# Mutational analysis of a minibinder against an ester cyclase

The starting design was a 70-residue minibinder modelled against an ester cyclase from the Terrabacteria group.

Target sequence: MDAHRNKQNLQRLYDEVMNDHRVDAADELITPDRPDHDPNLPPEFTEGREGFKRLFEMFIEAFPDLSFRNEHMVAEGDLVAAHSLMRGTHRGAFMGIPPTGRSFSVYASDVCRFTDDGLISEHWGVFDMGSLMGQLGVSPPDRA

Starting binder sequence: MSKPSFDLEEFLRGDYENYAKQFLRIERIASKDEGITEETVEFLIDFAQQLSEIFEKNGYDLEEFLRRLR

In silico complex, binder last:
């Protein structure tokens, strides 16, 4: 159990996957069966590493300049937590909403559990969706 | 199969409830850090302040959510 290594590996996820958009780098950082406990995500985005990759590809398509900035992580046992600033410009469709060309800057938070080998094996995530929608000037679909 | 119909106000309240749960999760992680550092305390203070501002801007009271969830 190595909190320093686990923090470094979470930072690698941010740097390589979430900021540089090298989505396949997740293969070195996340276990194949990683559960995700975000209650707002459909199952196709919460089912393991491939679910994460599908989710993040959707975000990158909508926000090609998507970035996450964090300055501190806390760790206990096999858990690492971060609270970060999430930014992007709405240039592709997002959840069925056509691009607005507007930018957003909102807070996000991730808690990750790690294996003894330093891979992410469990995740609890949230971001300020209300502020994001407000900044983009959109509402989620209300009815089909 | 179409997605369920969706109440924006209920969705957003649920999102802020999830955010409050995340804060409690992180508070527990930080409180069990065997060598609590100034950096950890500073992180918690910053997180709590940021979350309180987010809640207030959206018409919610963070302390109400935390009290109910604790």
């Amino acid at each position: 159990m190595d909190a320093h290594r686990n923090k470094q590996n979470l930072q690698r996820l941010y740097d390589e996957v979430m900021n540089d958009h090298r989505v396949d780098a997740a293969d070195e950082l996340i276990t194949p069966d990683r559960p995700d406990h975000d209650p707002n995500l459909p199952p196709e985005f919460t089912e393991g590493r491939e679910g994460f990759k599908r989710l993040f590809e959707m975000f990158i398509e909508a926000f090609p300049d998507l970035s996450f900035r964090n300055e501190h992580m806390v760790a206990e046992g096999d858990l690492v937590a971060a609270h970060s600033l999430m930014r992007g410009t709405h240039r592709g469709a997002f959840m069925g909403i056509p691009p607005t060309g507007r930018s957003f800057s909102v807070y996000a938070s991730d808690v990750c559990r790690f294996t003894d080998d330093g891979l992410i094996s469990e995740h609890w995530g949230v971001f300020d969706m209300g502020s994001l929608m407000g900044q983009l000037g959109v509402s989620p679909p209300d009815r089909a | 199969m179409s997605k369920p119909s969706f109440d924006l106000e209920e969705f957003l309240r649920g999102d802020y409830e999830n955010y409050a749960k995340q804060f409690l999760r992180i508070e527990r992680i930080a409180s069990k850090d065997e060598g609590i550092t100034e950096e950890t305390v500073e992180f918690l203070i910053d997180f709590a302040q940021q979350l309180s501002e987010i809640f207030e801007k959206n018409g919610y009271d963070l302390e109400e959510f935390l009290r109910r969830l604790r």

Two binder helices lay across the target's strands and neighbouring loops. The first ran from target Asn40 and Met129, past Trp124 and Val111, to Glu76, while the second covered target His72, Val74, His83 and Tyr107. All structures and outcomes reported here are computed predictions that have not been checked experimentally. Each step mutated the best binder so far, termed the parent, and was compared with it.

## Step 1: Ile26Leu + Ile29Val

The Ile26Leu + Ile29Val substitutions greatly reduced predicted affinity. In the parent's first helix, Ile26 rested on target Ala81 and Val111, and Ile29 on the patch around Val74 and Leu79. The variant could not be placed reliably, so a poorer hydrophobic fit is only a conjecture.

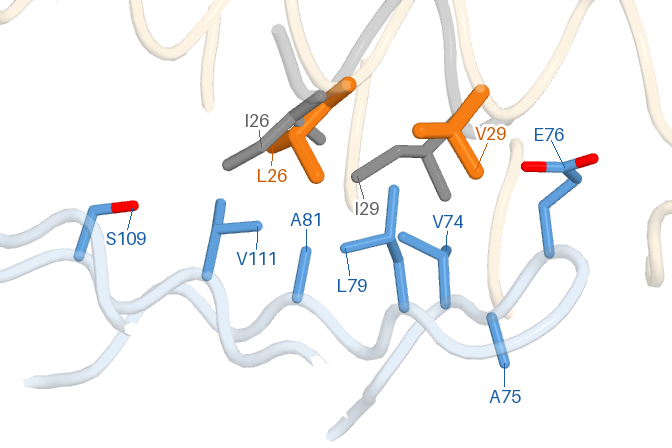
Ile26Leu + Ile29Val on the parent's pose near target Val74, Ala81 and Val111, with old side chains gray, new ones orange and target residues blue. Dashes in these pictures mark polar contacts in a single prediction; the description keeps to bonds found in a majority of the models.

## Step 2: Gln22Asn + Ile29Met

With Gln22Asn + Ile29Met, binding was expected to increase greatly, and this variant became the parent. The shorter Asn22 kept hydrogen bonds to target Ser109 and the Trp124 backbone but left Val111 and Val126. Met29 exchanged target Val111 for Val80 and Ala81, plausibly because its flexible chain could follow the surface. Neither mutation could be credited separately.

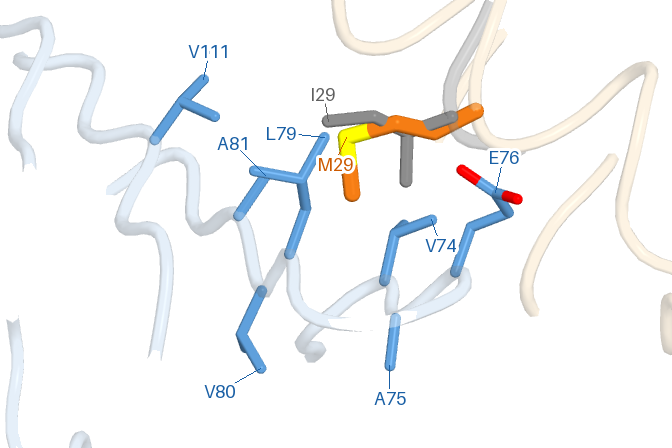
Ile29Met beside target Val74, Leu79, Val80 and Ala81.

## Step 3: Lys57Arg + Gly59Ala

For Lys57Arg + Gly59Ala, predicted binding became much worse. On the second helix, Lys57 had grazed target Ser131, whereas Arg57 formed a salt bridge with target Asp128. Loop position 59 stayed clear of the target. The binder adopted a different pose, which may have outweighed the new charge pair.

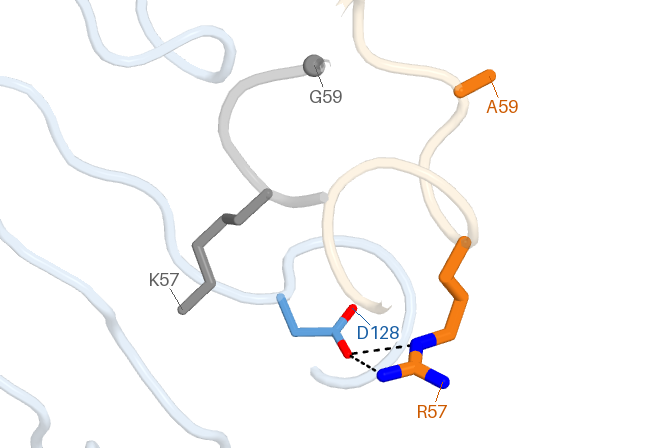
Lys57Arg + Gly59Ala and target Asp128, with the parent laid onto the new pose.

## Step 4: Gly14Lys

Gly14Lys gave a gain in predicted affinity and was carried forward. Gly14 had scarcely reached target Asn40, but lysine packed against it, and binder Glu39 gained a salt bridge to target Lys7. Replacing glycine may also have steadied the first helix.

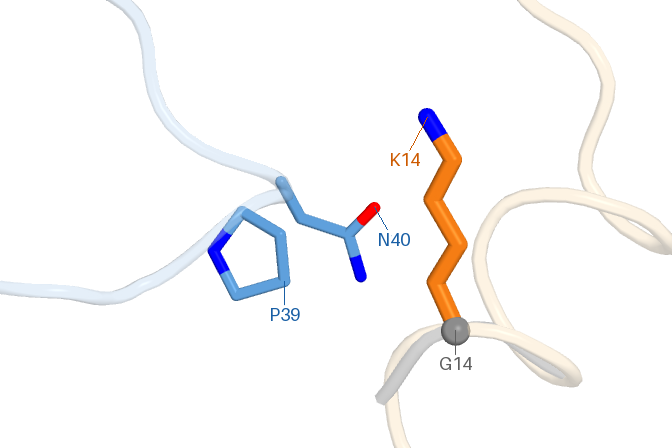
Gly14Lys beside target Pro39 and Asn40.

## Step 5: Asn18Ser + Ile54Tyr

The Asn18Ser + Ile54Tyr variant was predicted to bind far more loosely than the parent. Ser18, apparently too short, lost asparagine's packing on target Pro39 and its hydrogen bond to the Gly125 backbone. Tyr54 kept target Asp128 but lost Tyr107. Either change could have been responsible.

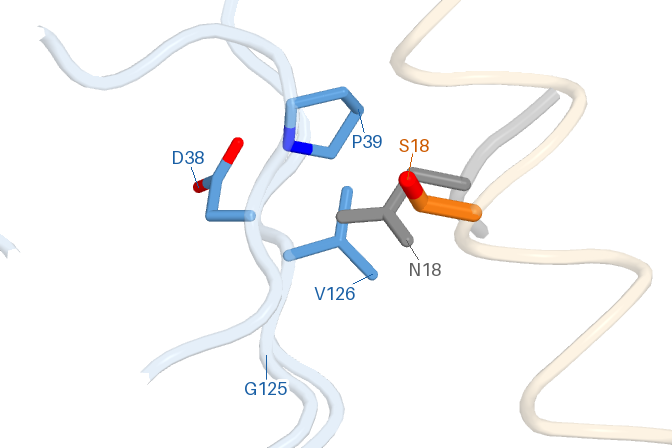
Asn18Ser near target Pro39, Gly125 and Val126.

## Step 6: Phe43Met

The computed verdict on Phe43Met was unfavorable. From the second helix, Phe43 had covered target His72, Val74, Ala81, Ala82 and His83, whereas methionine retained only His72. This stretch of sheet seemed to need the breadth of an aromatic ring.

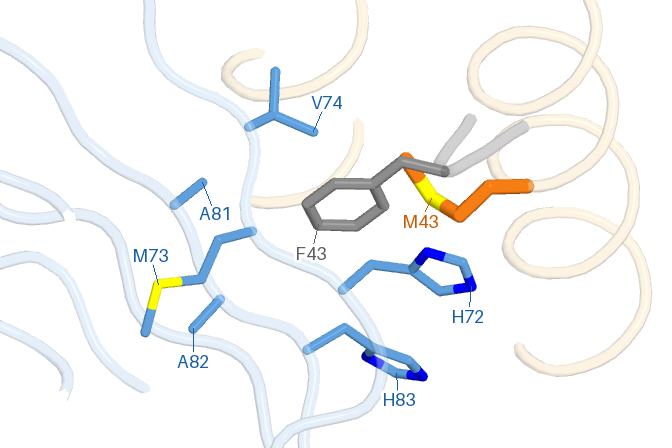
Phe43Met against target His72, Val74 and His83.

## Step 7: Gln50Phe + Ile54Tyr

The Gln50Phe + Ile54Tyr substitutions lowered predicted affinity. Phe50 still packed on target His83 and Tyr107, but could not replace glutamine's hydrogen bonds to Glu71 and His83. Tyr54 again lost target Tyr107, and binder Tyr16 left target Asp128. The lost polar bonds were a plausible cause, though not isolated.

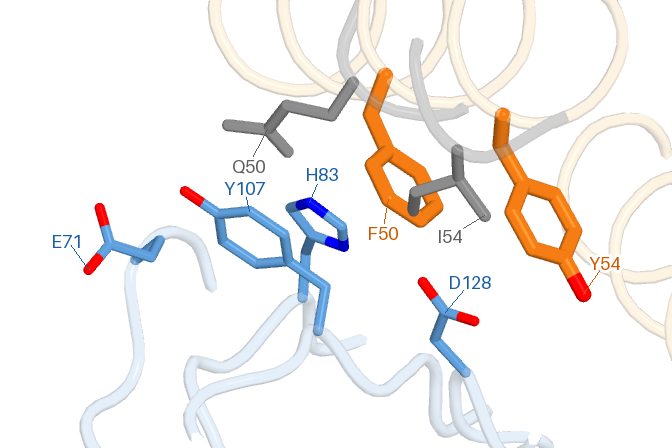
Gln50Phe + Ile54Tyr with target Glu71, His83, Tyr107 and Asp128.

## Step 8: Asp15Leu + Glu39Ser

Once Asp15Leu + Glu39Ser was introduced, binding was expected to fall sharply. In the parent, Asp15 hydrogen-bonded to the backbone of target Met129, and Glu39 paired with target Lys7 while resting on Val74. Both carboxylates were removed together, and no dependable pose emerged.

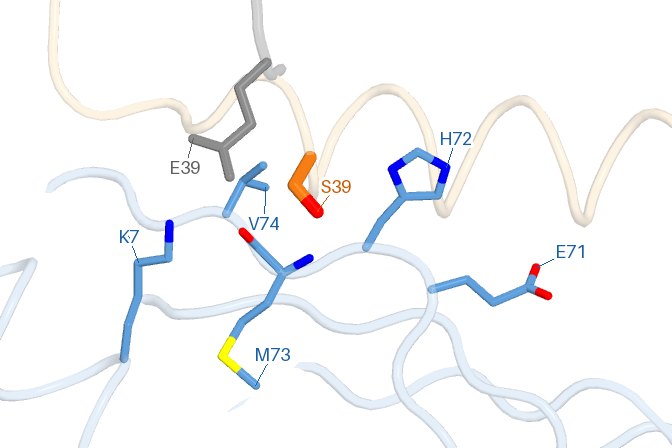
Glu39Ser on the parent's pose near target Lys7 and Val74.

## Step 9: Glu9Tyr + Phe43Leu

With Glu9Tyr + Phe43Leu, modelled binding became far worse. Glu9 had no lasting target contact, and Tyr9 only brushed target Arg143. Leu43 kept target His72, Val74 and His83 but lost Ala81 and Ala82. This agreed with a preference for phenylalanine, although Tyr9 may have contributed.

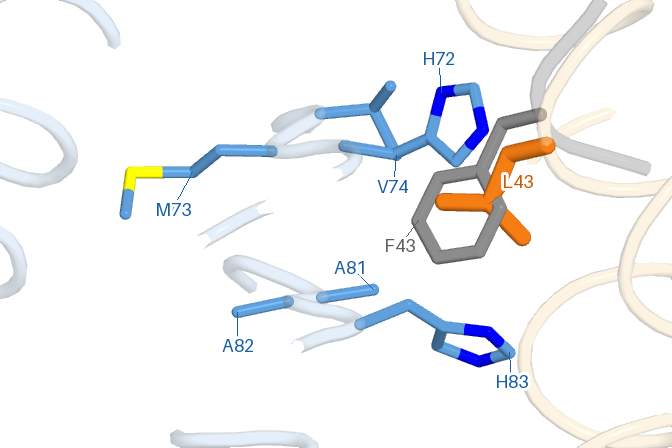
Phe43Leu over target His72, Val74, Ala81, Ala82 and His83.

## Step 10: Asp15Leu

Asp15Leu alone produced a large loss of predicted affinity, again without a reliable pose. Leucine cannot accept a hydrogen bond, so the link to the target's Met129 backbone was probably important. This mutation sufficed to explain step 8, leaving the effect of Glu39Ser unknown.

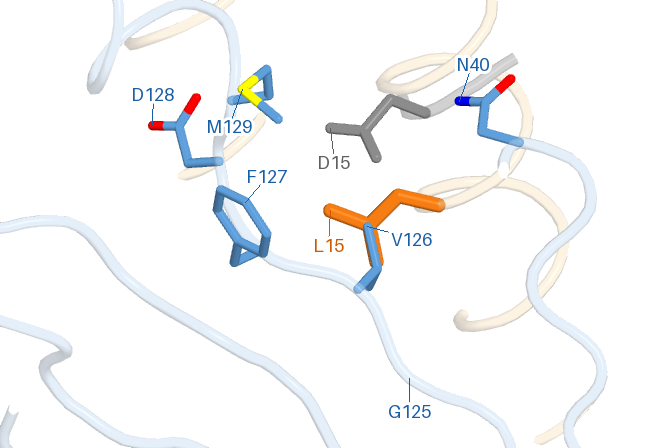
Asp15Leu on the parent's pose near target Asp128 and Met129.

## Step 11: Asn58Tyr

The Asn58Tyr binder was predicted to be looser than the parent. Asn58 had packed on target Gly130 and hydrogen-bonded to Ser131, and tyrosine bonded to the backbone of both. However, binder Tyr16, Tyr19 and Ile54 each lost packing, suggesting that the bulky ring disturbed the wider fit.

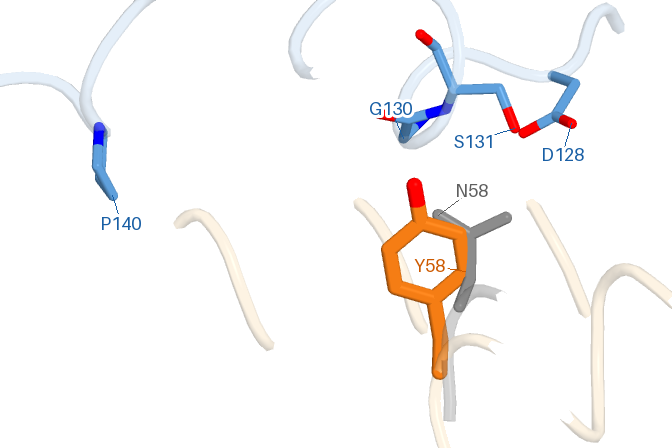
Asn58Tyr beside target Gly130 and Ser131.

## Step 12: Tyr19Phe

For Tyr19Phe, the prediction was unfavorable. The ring still lay on target Ser109 and Val126 to Asp128, but without its hydroxyl it lost the hydrogen bonds to His83 and the Tyr107 backbone. Binder Tyr16 also lost its contacts with target Asp128 and Gly130. The hydroxyl probably anchored this part of the first helix.

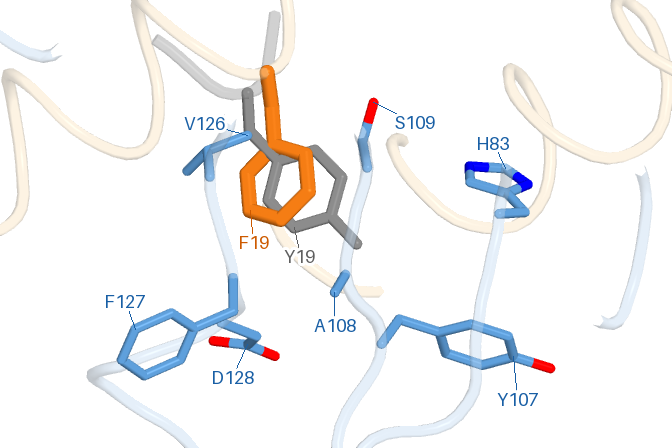
Tyr19Phe among target His83, Tyr107, Ser109 and Phe127.

## Step 13: Asp33Ser

The Asp33Ser substitution was essentially neutral for predicted affinity, and the parent was retained. Asp33, in the loop between the helices, had no persistent target contact, and serine only skimmed target Val74 to Glu76, consistent with a peripheral position.

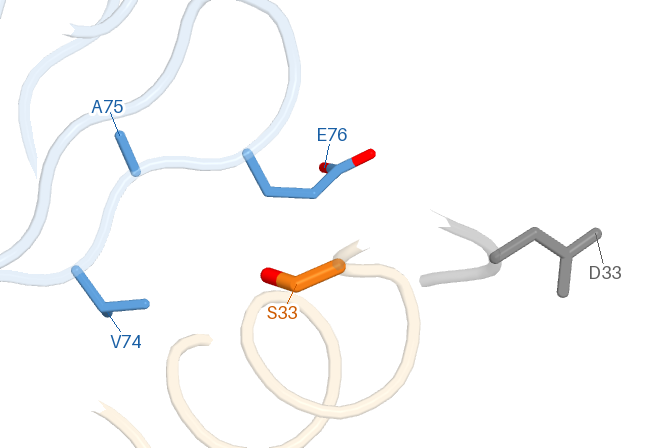
Asp33Ser near target Val74, Ala75 and Glu76, with the parent laid onto the new pose.

## Step 14: Lys14Gln + Met29Arg

With Lys14Gln + Met29Arg, binding was expected to stay about level, and neither mutation was kept. Gln14 maintained contact with target Asn40 and added Pro39. Arg29 gave up target Ala75, Val80 and Ala81 and formed a salt bridge with Asp78, though close to the positively charged Arg113. Gains and losses may have cancelled.

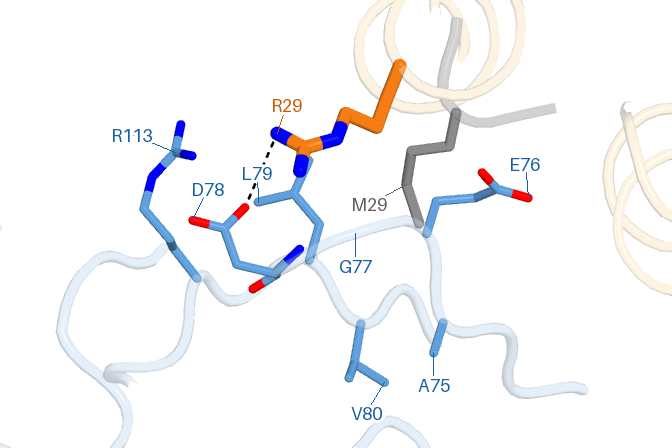
Met29Arg among target Glu76, Asp78, Leu79 and Arg113.

## Step 15: Glu34Arg

For Glu34Arg, predicted binding stayed roughly where it was, so the parent stood. The binder's loop residue Glu34 had lain near the like-charged target Glu76, but arginine found no stable partner. Any repulsion at this edge was probably weak.

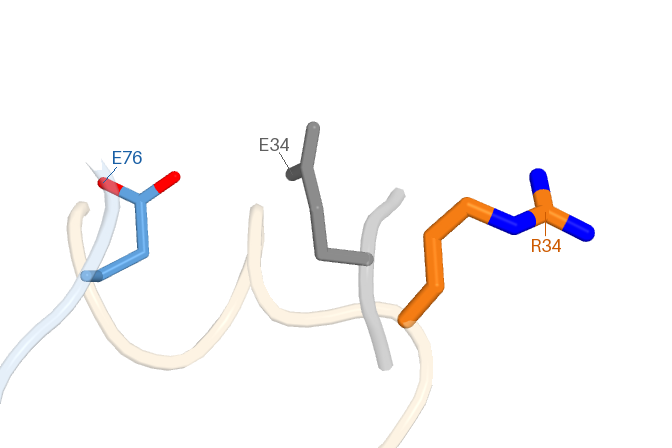
Glu34Arg and target Glu76.

## Step 16: Arg25Lys

Arg25Lys led to a loss of predicted affinity. Lysine still packed on target Trp124 and also reached Val111, but binder Met29 and Lys32 lost contacts around target Ala75, Glu76 and Ala81. Arginine's flat guanidinium group may have suited the tryptophan ring better.

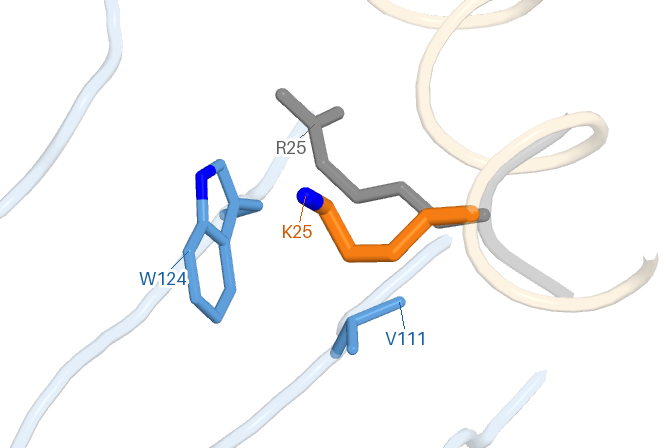
Arg25Lys against target Val111 and Trp124.

## Step 17: Ile26Tyr

The Ile26Tyr variant was predicted to bind far more weakly than the parent. Tyrosine kept target Ala81 but traded Val111 for Val74, and binder Tyr19 lost its hydrogen bond to target His83. The ring was probably too large for a site where, as step 1 hinted, isoleucine's particular shape mattered.

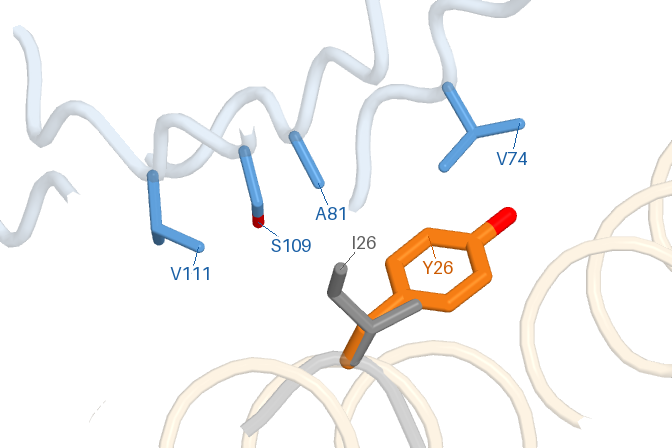
Ile26Tyr among target Val74, Ala81 and Val111.

## The final design

The best design, from step 4, carried Gly14Lys + Gln22Asn + Ile29Met. Its interface was modelled with confidence, and its predicted binding was far better than that of the starting design.

Final binder sequence: MSKPSFDLEEFLRKDYENYAKNFLRIERMASKDEGITEETVEFLIDFAQQLSEIFEKNGYDLEEFLRRLR

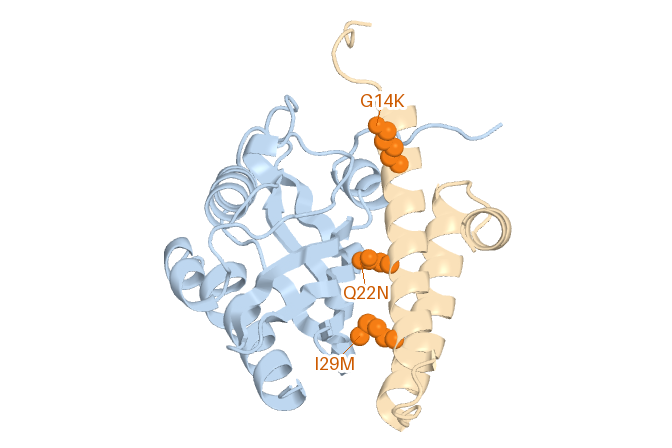
The final complex, with the target pale blue, the binder pale orange and side chains that differ from the start as orange spheres.

## What the target wants from a binder

On the binder's first helix, the predictions favored precisely placed polar groups: Asp15 for the target's Met129 backbone, and the Tyr19 hydroxyl for target His83 and Tyr107. They also favored lysine over glycine beside target Asn40, and Arg25 on target Trp124. Paired mutations gave weaker support to Asn18 and Asn22 along the target's backbone at Gly125 and Trp124, and to Gln50 between target Glu71 and His83.

Hydrophobic packing depended on shape. The predictions favored the compact, branched Ile26 on target Ala81 and Val111, and the broad Phe43 ring across target His72, Val74 and His83. A long side chain appeared to suit binder position 29, while loop positions 33 and 34 tolerated the changes tried.

The predictions argued against removing hydrogen-bonding groups at binder positions 15 and 19, replacing the ring at 43, or introducing tyrosine at 26, 58 and possibly 54. A new salt bridge was no assurance of stronger predicted binding when the pose shifted or existing packing was lost.